Client: The target is a putative pterin-4-alpha-carbinolamine dehydratase from Actinomycetes: MASDDSATGPRPLDPDEIDAARPTLPLWEWGDGVIRRSVEAPSFPAAIDFVRRVAEVAERRDHHPDIDIRWRTVTLALSTHSAGGLTVLDLESAREYDSLAPEPSV

The starting nanobody is: QLQLVESGGGLVQAGGSMRLSCAASGFIGTFVMGWHRQAPGKQRELVAKIWLDLTRYDDSVKGRFTISRDNTKNTVYLQMNSLKVEDTAVYYCAARVITAAISELYWGQGTQVTVSS

Folding the sequences together gives this model.
Amino acid sequence: MASDDSATGPRPLDPDEIDAARPTLPLWEWGDGVIRRSVEAPSFPAAIDFVRRVAEVAERRDHHPDIDIRWRTVTLALSTHSAGGLTVLDLESAREYDSLAPEPSV
Amino acid sequence: QLQLVESGGGLVQAGGSMRLSCAASGFIGTFVMGWHRQAPGKQRELVAKIWLDLTRYDDSVKGRFTISRDNTKNTVYLQMNSLKVEDTAVYYCAARVITAAISELYWGQGTQVTVSS
């Protein structure tokens, strides 16, 4: 879960805002005030490289995802605990993480 | 368990066209979908993939093949134009889902495409 990022920070998104945002982040799973995305890299070192890039973004934004690494699959989870759910900080972070993720294989 | 069923294969003359369909038993809008082919004596190879709005093609089929998707019908297509004898193969639809809980790869049964000269 992302760390608390503001005493006067953004408010939690309401259901209409969540419904409007969901199609803009189609690779993210939405539920229970959290969004999650799993990313598969072409190798374990590439997965670690992706995590390193995620960490740089998280530090810059002072908003950190939970990160789970299983071999070459990385799962990111975002929420704003101080707001009790999702905020624009989660959405903005998710969009930037999407730009870092490698294309999946099939 | 997602099921994939290919259709549309058959015999076609070189230079001709053919469209393959892959009907999925469930929603595939966020899946990575692909077509693979396997010619006799060769390994299965990726021909085309589609993920969201992104498409990618093997160099041997660029400009001739087009992958597309209709999420309202849970169906993926492969339009094959300017067919060559070398395109003769069994064509397989593939789907990949990656979630926090699973990363699974699903295959159809395959459809034969035979290009005669």

Consultant: All structures and binding outcomes here are computed predictions, not experimental measurements.

Client: Numbering each chain sequentially, take I98->V in the binder's CDR3. The isoleucine rests against target E40.

Consultant: The variant ranks lower, so the starting design remains our baseline. No reliable pose emerges. Valine is one carbon shorter and may cover the target strand less well in this design, but that is only an inference.

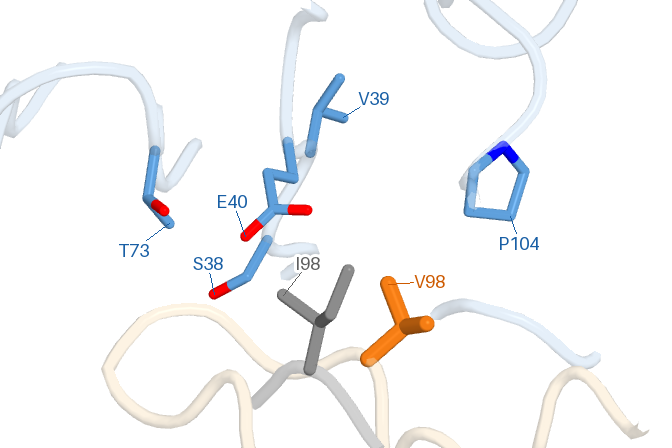
I98->V overlaid on the earlier pose, with the old side chain gray, the new one orange and target residues, including S38 and E40, blue. The close-ups each come from a single predicted structure, whose polar contacts are dashed; the text goes by what most predictions agree on, which may be fewer bonds.

Client: What about W51->V in CDR2? The tryptophan lies against target L27, E103 and P104.

Consultant: The calculation strongly disfavors it and cannot place the binder with confidence. The broad ring spans two target loops, which valine is probably too small to do.

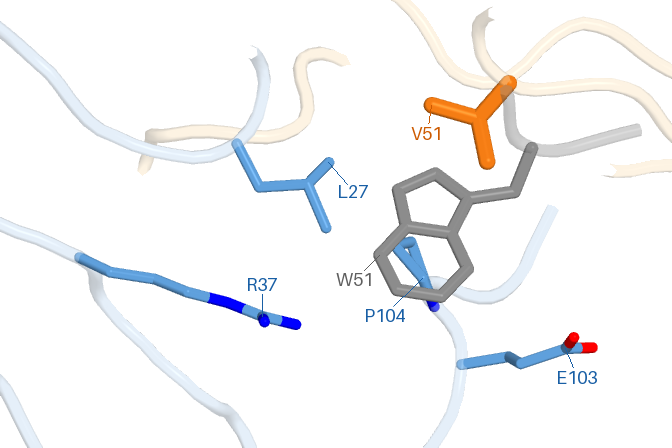
W51->V beside target L27, R37, E103 and P104.

Client: And R96->Y in CDR3? The arginine forms a salt bridge with target E40, hydrogen-bonds to S105 and touches V106, while sitting near the target's positive R72.

Consultant: It ranks far lower, with no dependable pose. Tyrosine would remove any repulsion from R72, but it cannot form the salt bridge, and its rigid ring may fit poorly where a flexible chain lies.

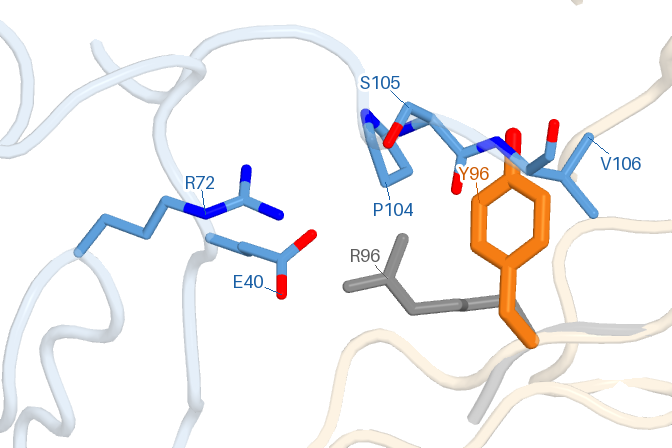
R96->Y overlaid on the earlier pose, near target E40, R72, S105 and V106.

Client: Binder S103, also in CDR3, hydrogen-bonds to target E40. How does S103->N fare?

Consultant: It is favored by the calculation and joins the baseline. Asparagine keeps the bond to E40, and binder T99 gains one to target E29. Meanwhile binder R96 loses its bond to the backbone of target S105, and binder L105 leaves target V106. The longer side chain may let CDR3 settle better against the target's strands.

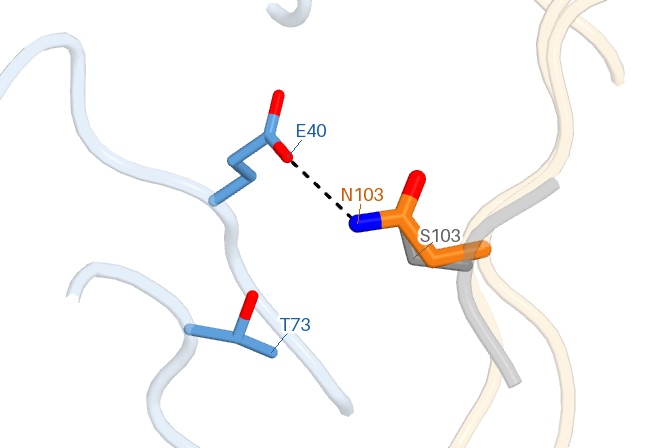
S103->N with target E40 and T73.

Client: Binder I98 now touches target S38 and E40. What does I98->H do?

Consultant: That variant ranks lower. Histidine still meets E40 but loses S38, suggesting that a flat, polar ring follows this strand less well than a branched aliphatic side chain.

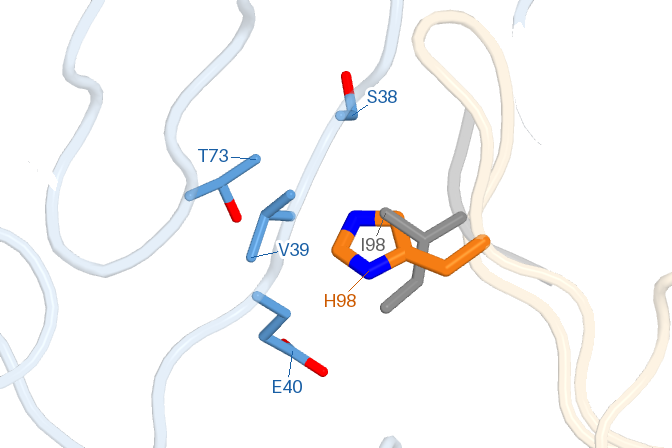
I98->H beside target S38, V39, E40 and T73.

Client: How about W51->A, at the tryptophan that contacts target L27, E103 and P104?

Consultant: It ranks far lower, and the binder's placement is uncertain. Alanine and valine both remove most of the side chain, so the likely requirement is a large surface that reaches both loops.

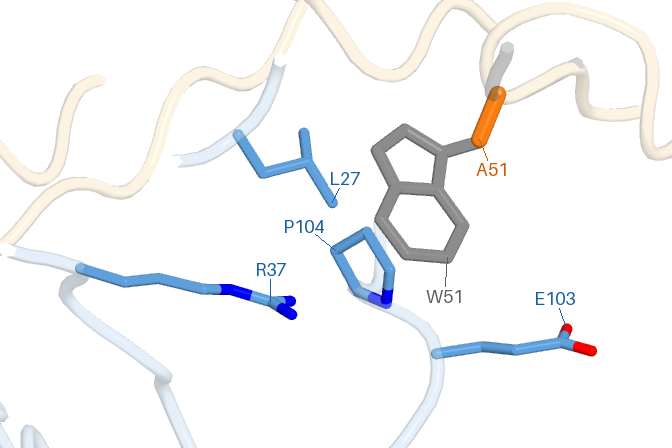
W51->A overlaid on the earlier pose, near target L27, E103 and P104.

Client: And I98->V on the current baseline, where isoleucine contacts target S38 and E40?

Consultant: The ranking is about unchanged, and I98 stays. Valine keeps both contacts. The same edit is disfavored in the starting design, so binder N103 may seat the loop in a way that makes the extra carbon matter less. An edit's effect can depend on its neighbors.

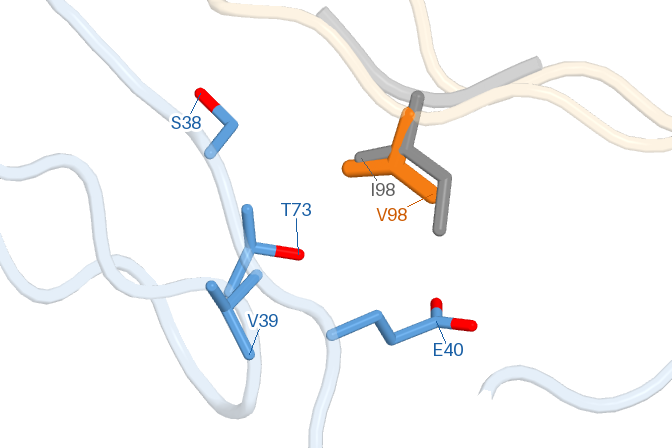
I98->V with target S38, V39, E40 and T73.

Client: In CDR2, L54 only grazes target E103. What happens with L54->K?

Consultant: It ranks about level, so the baseline keeps leucine. Lysine also just brushes E103 and forms no salt bridge. An opposite charge nearby seems to add little unless the groups actually pair.

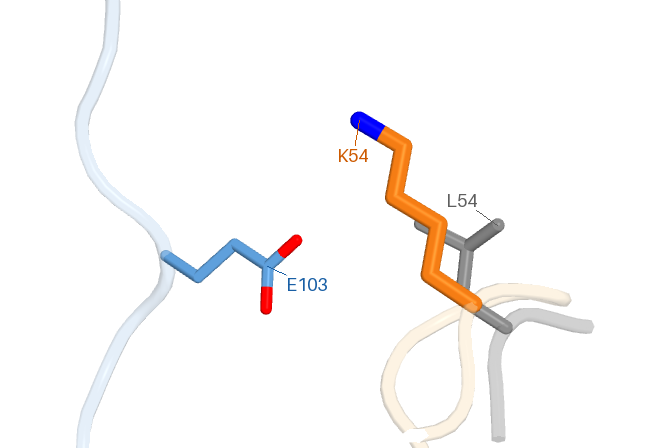
L54->K near target E103.

Client: What about V32->Y in CDR1? The valine sits against target P104 and V106.

Consultant: It is strongly disfavored, and no trustworthy pose results. Valine probably fills a tight space beside the target's C-terminal tail, leaving no room for an aromatic ring.

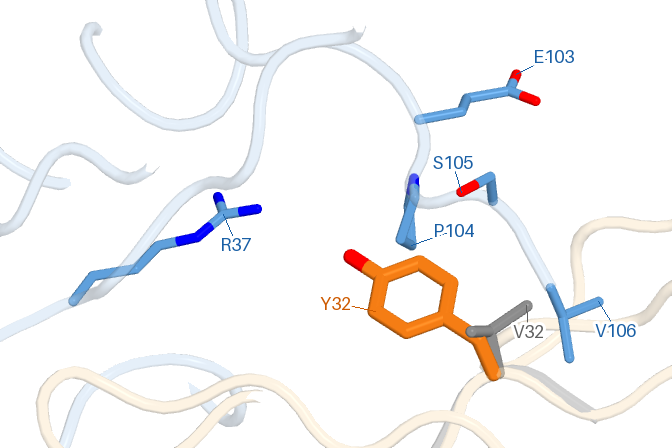
V32->Y overlaid on the earlier pose, near target P104, S105 and V106.

Client: Nearby in CDR1, G34 has only marginal contact with target V106. How does G34->L compare?

Consultant: It ranks far lower, without a convincing placement. A light contact need not mean there is space to fill: glycine's lack of a side chain may be what lets the target's terminal residue fit.

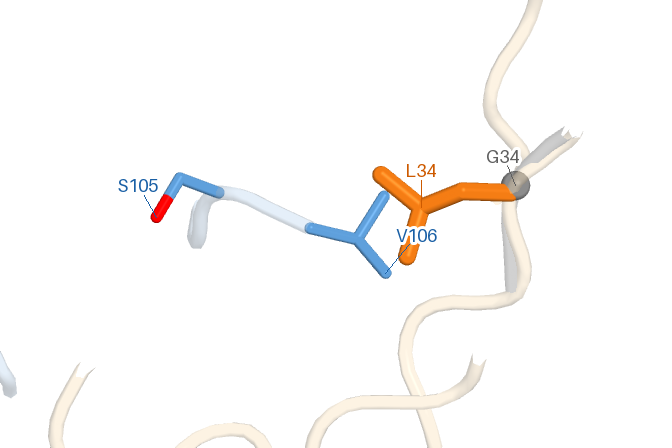
G34->L overlaid on the earlier pose, beside target S105 and V106.

Client: T99 in CDR3 touches and hydrogen-bonds to target E29, and its backbone bonds to target S38. What about T99->N?

Consultant: The calculation disfavors it. Asparagine still touches E29, but both hydrogen bonds disappear. Binder R96 regains its bond to the backbone of target S105, and binder L105 meets target V106 again, apparently without making up the loss. Threonine's short, branched shape likely positions its hydroxyl and backbone better.

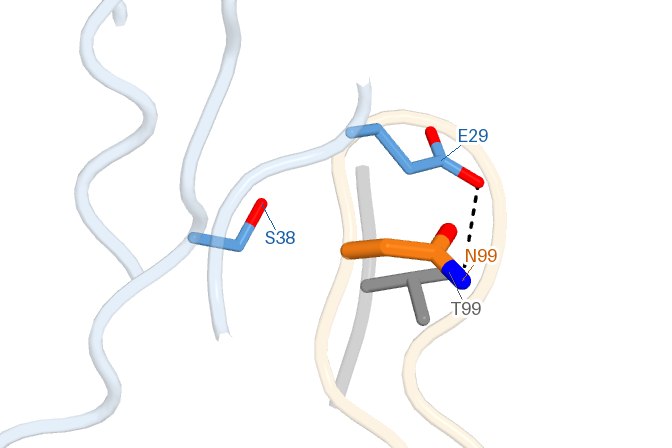
T99->N with target E29 and S38.

Client: And G34->F, at the glycine that skims target V106?

Consultant: This ranks far lower and yields no reliable pose. As with leucine, the added bulk probably crowds out the tail or disturbs the nanobody's own packing.

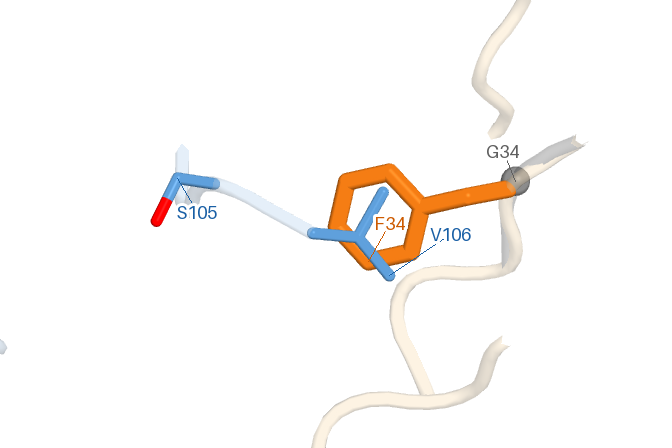
G34->F overlaid on the earlier pose, beside target S105 and V106.

Client: M33 in CDR1 hardly contacts target V106 either. What does M33->V do?

Consultant: It ranks higher and is carried into the baseline alongside N103. Valine likewise makes little contact with V106, and binder R96 stops packing against that residue. The contacts do not explain the gain.

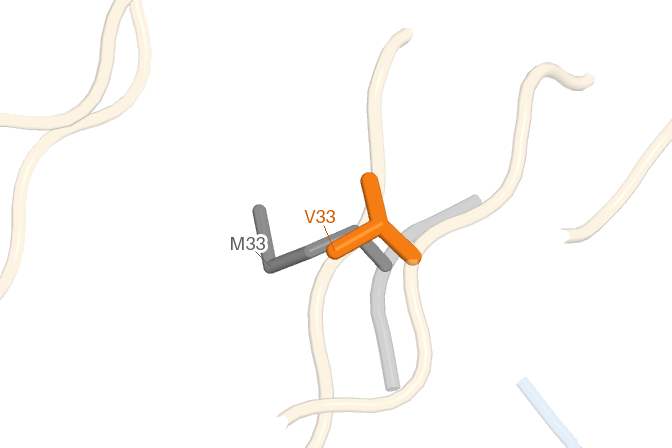
M33->V, with no target residue close enough to be drawn.

Client: How about R56->T in CDR2? The arginine forms a salt bridge with target E103.

Consultant: It is disfavored by the calculation. Threonine scarcely reaches E103, and the salt bridge is gone. This position appears to need arginine's length and positive charge.

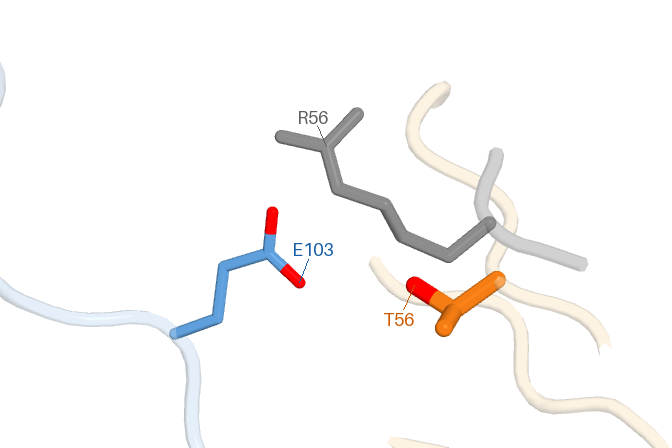
R56->T near target E103.

Client: What about V32->W, at the valine nestled against target P104 and V106?

Consultant: The variant ranks far lower, with its pose left uncertain. This matches the tyrosine result and supports the idea that large rings do not fit here.

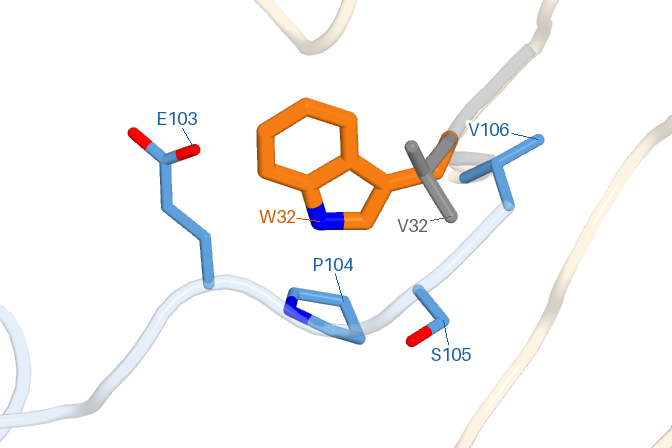
V32->W with target E103, P104, S105 and V106.

Client: L52 in CDR2 leans on target L27. How does L52->G fare?

Consultant: It is favored and becomes the baseline. Glycine only brushes target P26 and L27. Binder K49 gains packing against target E103, and binder R96 recovers its bond to the backbone of target S105 while losing its salt bridge to E40. Binder T30 and L54 lose their packing against target P26 and E103, respectively. Removing the side chain may let the binder shift into a better overall fit, though these mixed changes do not settle the reason.

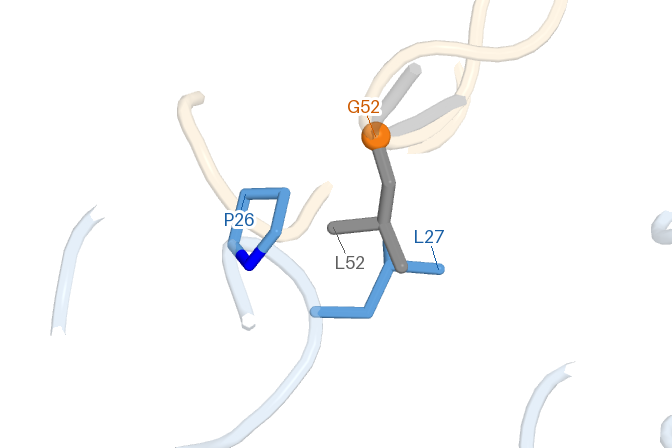
L52->G near target P26 and L27, with the old binder overlaid on the new pose.

Client: Which design ranks highest overall?

Consultant: The one combining S103->N, M33->V and L52->G. It ranks far higher than the start, and its interface is predicted with confidence: QLQLVESGGGLVQAGGSMRLSCAASGFIGTFVVGWHRQAPGKQRELVAKIWGDLTRYDDSVKGRFTISRDNTKNTVYLQMNSLKVEDTAVYYCAARVITAAINELYWGQGTQVTVSS

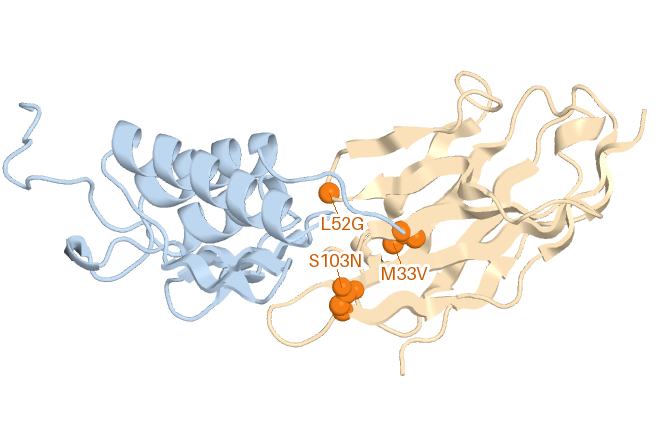
The whole final complex, with the target pale blue, the binder pale orange and side chains that differ from the start as orange spheres.

Client: What does this target want from a binder?

Consultant: The predictions favor a binder that holds the target's tail and the neighboring strands together. At the tail, binder K49 and R56 supply long, positive side chains for target E103, while binder K49 and H36 hydrogen-bond to the backbone of target P104 and V106, respectively. Binder W51 provides a broad aromatic surface linking the tail to target L27. In CDR1, compact V32 and G34 are preferred, along with valine at 33, and in CDR2 glycine ranks above leucine at 52.

Along the strands, the predictions favor a branched aliphatic residue at binder 98 and asparagine at binder 103 to hydrogen-bond with target E40, while the backbone of binder A100 bonds to target S38. Threonine ranks above asparagine at binder 99, although it is not among the final design's main contacts.

The changes to avoid in the binder, by these calculations, are bulk at 32 or 34, a small residue at 51, tyrosine at 96, histidine at 98 and trading the arginine at 56 for a short, neutral side chain.